Reshaping a minibinder against a Micrococcales deaminase

The target is a deaminase from Micrococcales: MAQLIYSSIASLDGYIADADGNFDWSMPDHEVHSAVNEQFRSIGTQLIGRRLYEIMSFWDTAQDDDPTMAEFAALWADSDKIVYSSTMPEVTAPRTRLERDFRADDVQHLKRVADRDLSIGGPELAAHALRAGLVDEIRIYTSPVIVGGGTALWPADLRLDLELIEERRFGNGVVYTGYRVR

The starting minibinder has 69 residues: SLTDKAADFLKSARFNEEKFEYLASLPPEEAAAYLSELVDEHGVTFTPREIFFLYFYILYLFYIFFKDD

The two are predicted to dock like this:
Amino acid sequence: MAQLIYSSIASLDGYIADADGNFDWSMPDHEVHSAVNEQFRSIGTQLIGRRLYEIMSFWDTAQDDDPTMAEFAALWADSDKIVYSSTMPEVTAPRTRLERDFRADDVQHLKRVADRDLSIGGPELAAHALRAGLVDEIRIYTSPVIVGGGTALWPADLRLDLELIEERRFGNGVVYTGYRVR
Amino acid sequence: SLTDKAADFLKSARFNEEKFEYLASLPPEEAAAYLSELVDEHGVTFTPREIFFLYFYILYLFYIFFKDD
């Protein structure tokens, strides 16, 4: 059964942007960027919203000599995409389908039949999966900052028991932690 | 590295959710022009190729870590 993985960068106190909308404190350096690419090599299907789809469609046609960006473009092109949007008329990108609603039973079926792991992007879409008990792994890159408020990484009133399965310290003070959801 | 240059610039420019939302609303050529003006305002030199890299880097950030609706 394929694993559904939620990944993010956040402050130590669990925010992806502070109350002023700033996220300058979380910018990945090359070392962190490379590690994120490495983790996406095993992902076969990406669950995304409309806005991410529209932005990333540029990558389907982009050519770049930079090895890190070229690797990311290849990873994106080699994966299936499921776009969740109630307002998009259609999708035109290769290996992409449009779903009007996030349905837990559809995702459960996809996890049973997929041959590679699934990623889910964005805290709003991920909240549906977290509340439905669909997320198997949580991968957090924690920036060494407390921001005291803002856009939360986690939905409210969520309780999950976690097992730490991987950790890594980066030179810029970021700490990666990988968790299995019990 | 070019990733480090991009990250350092966005930190110094206090690149935030509002600036990101505006950039994401633009077609690619207009987004590149906006980024060229932004780097110039901060007195930093980016070649045209480096501007494309900066744009890809920002899209990568959005893909990985930001709100999607």

The site combines hydrophobic target residues, including V36, F40, L52, I55 and F72, with loops carrying F23, M27 and acids such as D24 and D65. The binder meets it mainly through its first and fourth helices. All structures and binding effects here are computed, not measured, and may be mistaken.

Each candidate is compared with the template, the best design so far. Substitutions always refer to the binder.

The first candidate, Y60F in helix 4, is predicted to be beneficial. The ring stays against target H33, V36 and F72 but gives up a hydrogen bond to the H33 backbone. This largely greasy spot may simply suit a ring without a hydroxyl. F60 enters the template.

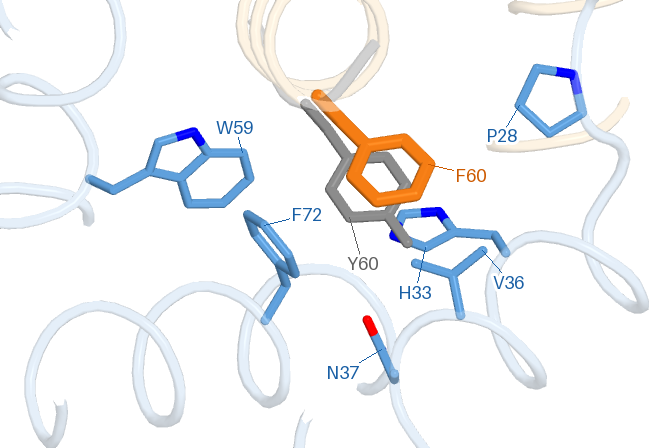
Y60F with target H33, V36 and F72, showing the old side chain in gray, the new in orange and target residues in blue. The close-ups each come from a single predicted structure, whose polar contacts are dashed; only those that persist from model to model count as bonds in the text.

Together, L2V and L10D in helix 1 are predicted to be strongly deleterious, leaving no reliable binding arrangement. L2 only grazes target D66, while L10 rests on target M27. A charge against methionine is a plausible cause, though the pair is not separated.

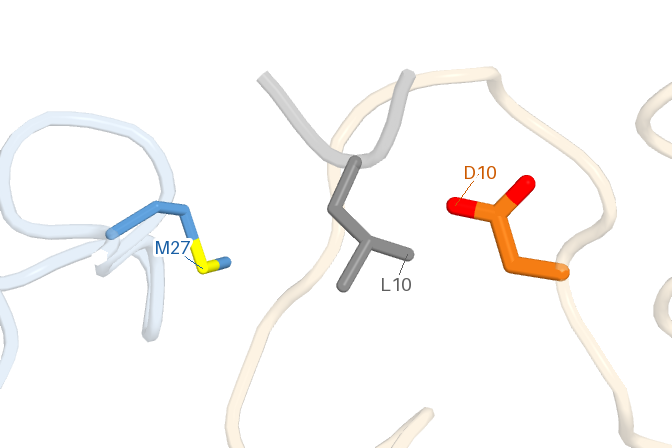
L10D near target M27, with the variant laid onto the earlier pose.

N16Q, in the loop after helix 1, is predicted to be strongly deleterious, and the binder cannot be placed with confidence. N16 lies against target N22, but that contact hardly explains why one extra methylene costs so much.

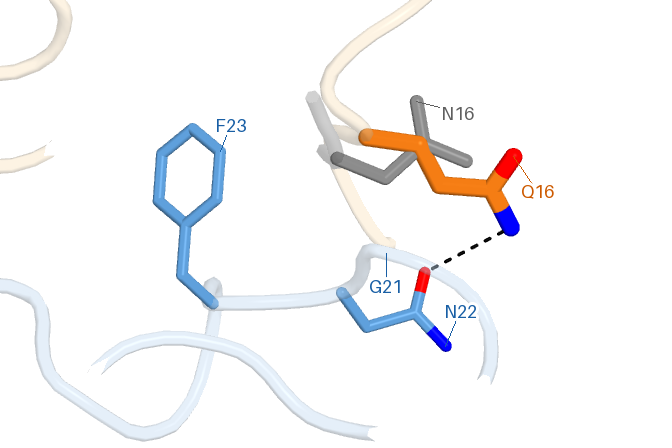
N16Q with target G21, N22 and F23.

Combining T3Y with Y63F is predicted to be beneficial. Y3 keeps threonine's contacts with target D29 and H30, reaches M69 and hydrogen bonds to H33. In helix 4, F63 loses the hydrogen bond to target Q46 but remains among F40, F72 and W76, a fitting home for a nonpolar ring. Either could supply the gain, and both are kept.

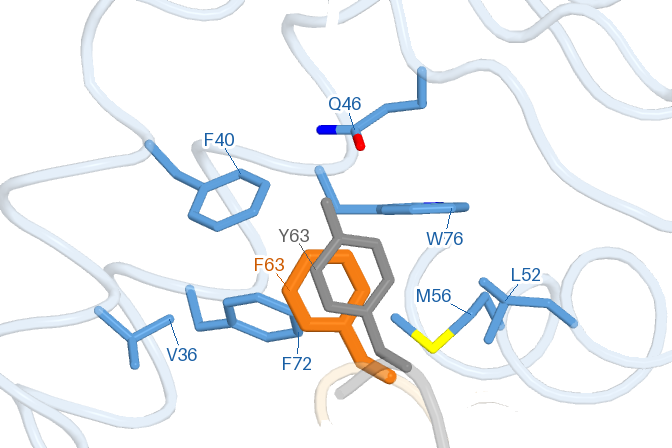
Y63F with target F40, Q46, F72 and W76.

F53N with F65M, both in helix 4, is predicted to be neutral. N53 trades contact with target D66 and M69 for a hydrogen bond to D64. M65 stays by target I16 and S26, exchanging I9 for F23. Gains and losses may cancel, and the template stands.

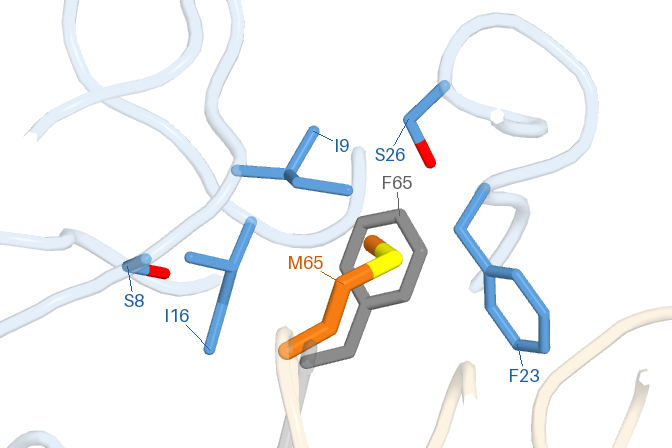
F65M with target I9, I16, F23 and S26.

The pairing of K11F and R14L is predicted to be strongly deleterious, with no trustworthy placement. K11, in helix 1, lies against target D24 and M27, while the loop residue R14 just brushes N22. Removing positive charge near D24 may be responsible.

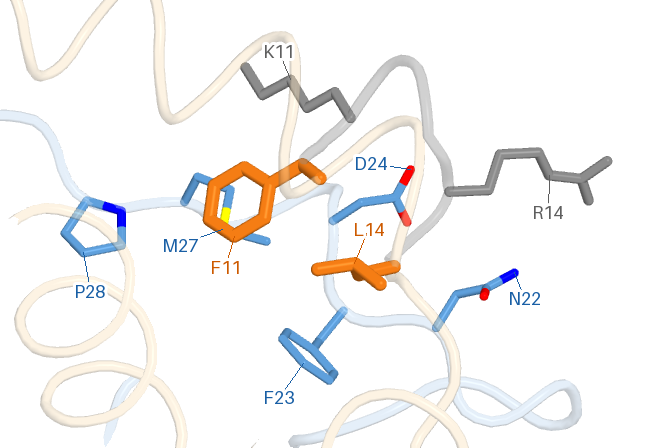
K11F and R14L near target N22, D24 and M27, with the variant laid onto the earlier pose.

Y3V plus Y57R is also predicted to be strongly deleterious. V3 no longer reaches target H33 or M69. In helix 4, R57 preserves the hydrogen bond to the target's P28 backbone and adds one to H33, but loses the ring's packing against M27 and P28. Polar bonds apparently cannot replace these aromatic surfaces.

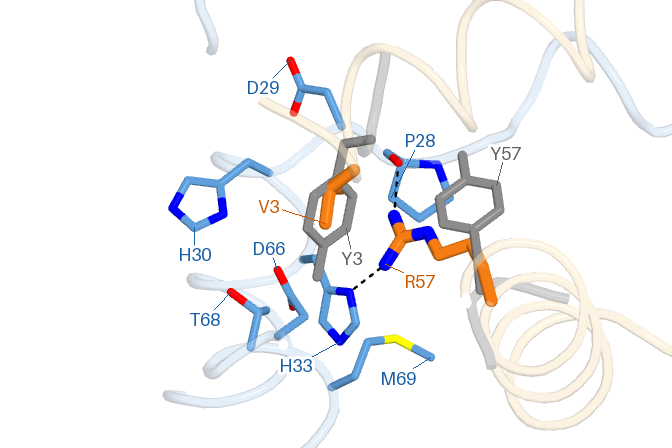
Y3V and Y57R with target P28, H30, H33 and M69.

For E17R with F65K, the predicted effect is beneficial. R17, in helix 2, keeps the same backbone bond to target G21. K65 hydrogen bonds to target S26 and the backbones of I9 and I16, while touching I16 and F23. Lysine's greasy stem and hydrogen-donating tip seem well matched here, although R17 may contribute. Both join the template.

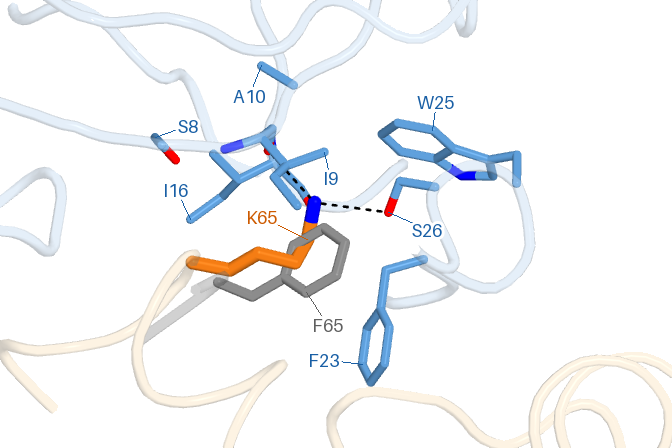
F65K with target I9, I16, F23 and S26.

K65D alone is predicted to be strongly deleterious. The binder shifts, lysine's hydrogen bonds vanish, and D65 ends up by target G122, close to the like charge of E124. Aspartate is probably too short and wrongly charged for this position.

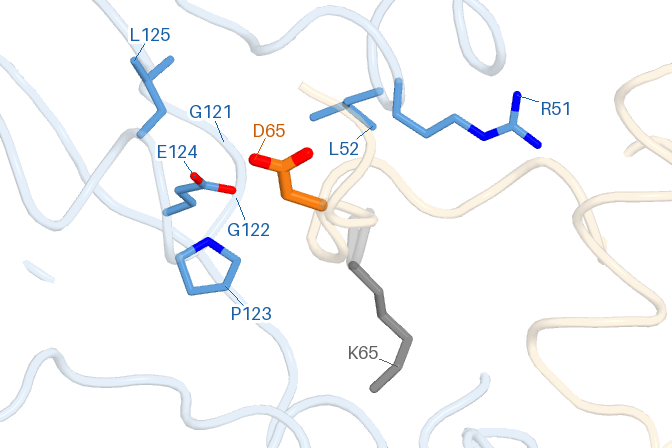
K65D with target G122 and E124, with the old binder laid onto the new pose.

F60L with K65P is predicted to be deleterious. The binder moves again, and L60 exchanges target P28 and V36 for W59 and M69. P65 touches only target I16. Proline cannot supply lysine's hydrogen bonds and may disturb the helix end, but the leucine could share the blame.

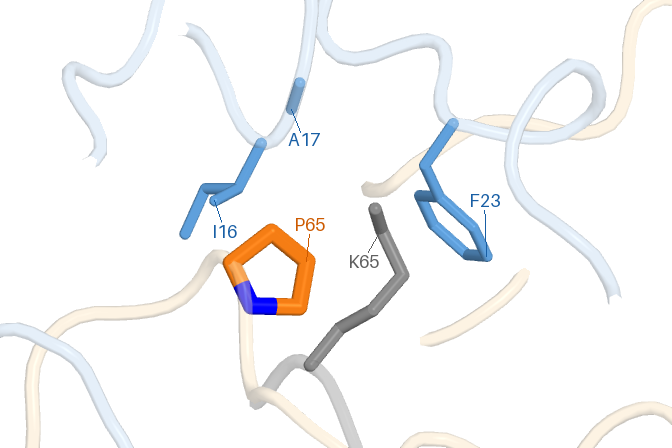
K65P with target I16, A17 and F23, with the old binder laid onto the new pose.

Y55F, in helix 4, is predicted to be neutral. Either ring leans on target F58, so the hydroxyl appears dispensable. The template retains Y55.

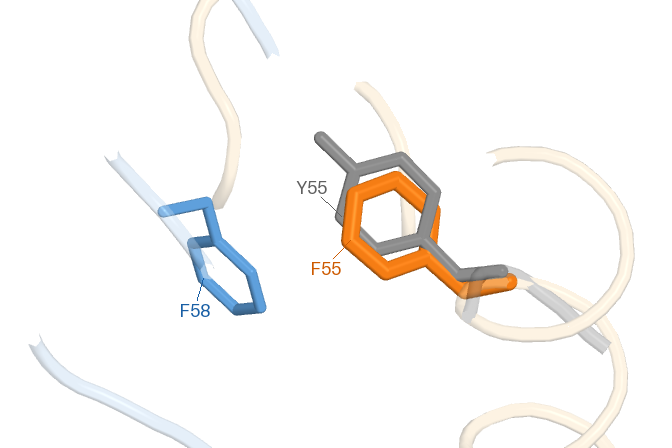
Y55F with target F58.

A strongly deleterious effect is predicted for Y3R. Arginine still hydrogen bonds to target H33 and adds a salt bridge with D66, but loses M69. Elsewhere, binder A7 leaves target M27. The ring's shape may matter more than an added charge pair.

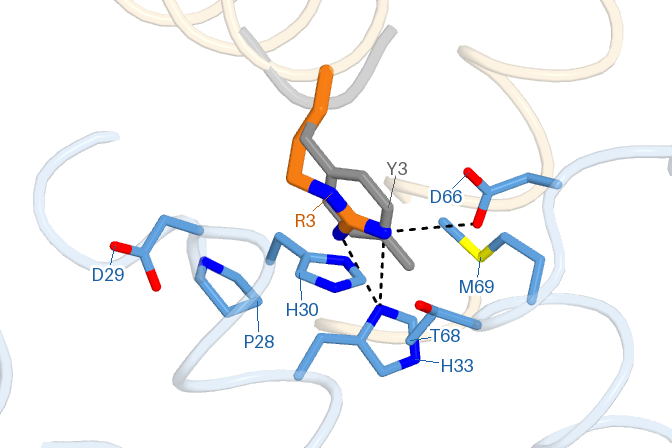
Y3R with target H33, D66 and M69.

F15I and F56I are jointly predicted to be deleterious. Loop position 15 scarcely meets the target either way. In helix 4, F56 spans target F58, W59, A62, Q63, D64 and M69, whereas I56 reaches only W59 and M69. The shorter reach may hurt, as might a change in the binder's loop.

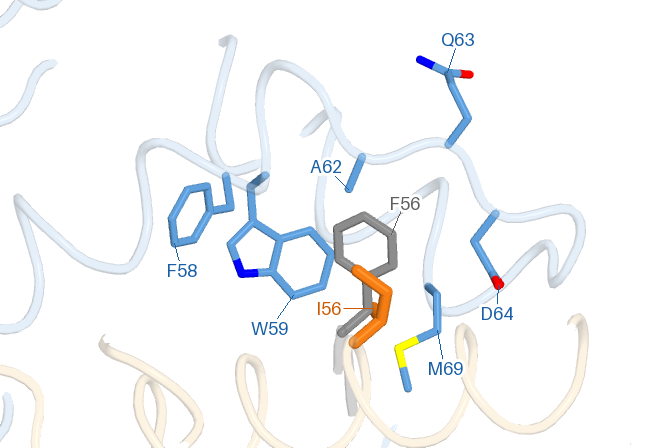
F56I with target F58, W59, D64 and M69.

The candidate carrying F56K and K67N is predicted to be beneficial. K56 holds on to target F58, W59, D64 and M69, plausibly pairing a nonpolar stem with a charge suited to D64. In the tail, N67 stays by target L52 and G121 and gains I48, though hydrogen bonds to G49 and S119 go. Both carry forward, with the credit unresolved.

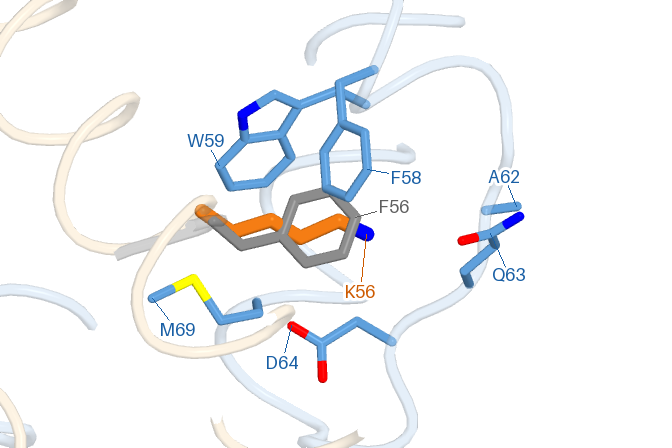
F56K with target F58, W59, D64 and M69.

In helix 4, L59Q is predicted to be neutral. Glutamine remains against target I55 and W59, and a new hydrogen bond to the I55 backbone may offset losing F58. L59 stays.

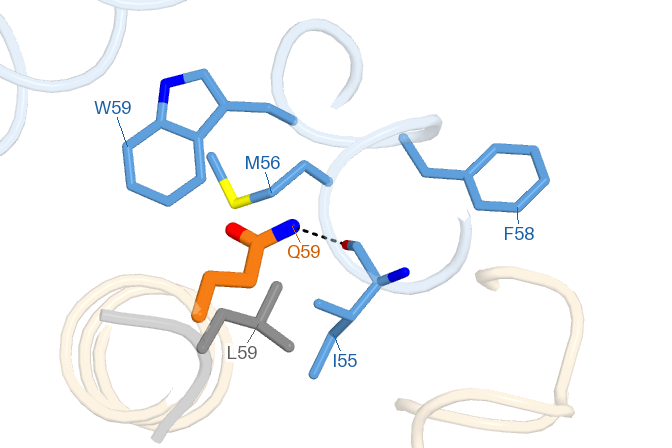
L59Q with target I55, F58 and W59.

R49K with L61I, also in helix 4, is predicted to be beneficial. K49 preserves the salt bridge to target D65, while I61 keeps target P28 and swaps M27 for F23. These modest changes do not clearly explain the gain. The template takes both.

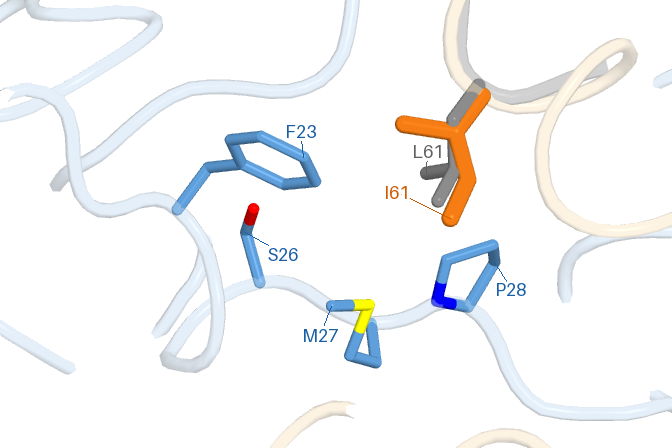
L61I with target F23, M27 and P28.

E21M combined with F63P is predicted to be strongly deleterious. M21, in helix 2, touches target R51 but cannot form glutamate's salt bridge. P63 loses target F40, Q46 and W76, and proline is likely to strain helix 4. Either loss could be costly.

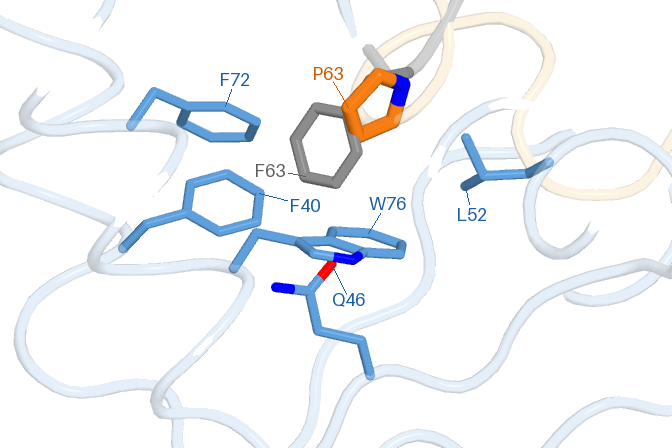
F63P with target F40, Q46, L52, F72 and W76.

Y3W with F62Y is predicted to be deleterious. W3 gains target D66, T68 and M69, but leaves D29 and moves its hydrogen bond from H33 to D66. In helix 4, Y62 meets the same target R51, L52 and I55 as phenylalanine, with no new bond for its hydroxyl. Which substitution hurts is unclear.

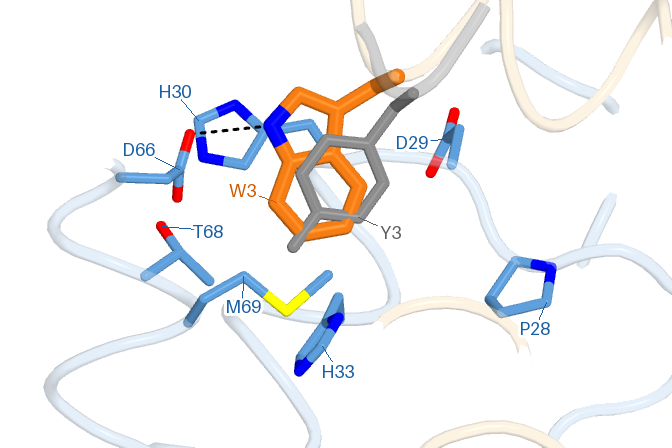
Y3W with target H33, D66, T68 and M69.

The best design carries T3Y, E17R, R49K, F56K, Y60F, L61I, Y63F, F65K and K67N. It is predicted to bind far better than the start, with a confidently modelled interface.

Its sequence is: SLYDKAADFLKSARFNREKFEYLASLPPEEAAAYLSELVDEHGVTFTPKEIFFLYKYILFIFFIKFNDD

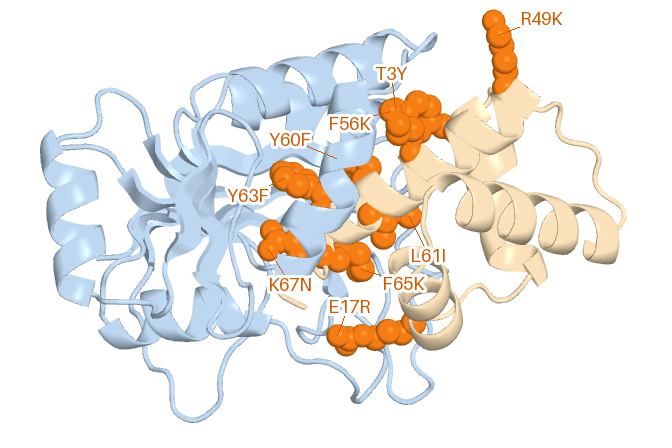
The final complex, with the target pale blue, the binder pale orange and side chains that differ from the start as orange spheres.

For this target, the predictions favor a hydrophobic core on binder helix 4: phenylalanine at 60 against target V36 and F72, at 62 against L52 and I55, and at 63 among F40, F72 and W76. They also favor tyrosines at binder 3 and 57, hydrogen bonding to target H33 and the P28 backbone, and nonpolar residues at binder 10 and 61 beside target M27 and F23.

Around that core, the favored design matches charges. Binder R14, K49 and K56 pair with target D24, D65 and D64, and binder E21 pairs with target R51. Lysine at binder 65 bonds into the target's I9, I16 and S26 pocket. Many of these preferences come from paired substitutions and remain tentative, while binder 55 and 59 show some tolerance.

The clearest predicted liabilities, each tested alone, are aspartate at binder 65, arginine at 3 and glutamine at 16. Paired changes also argue against proline in helix 4, an acid at binder 10, and stripping the positive charges from 11 and 14.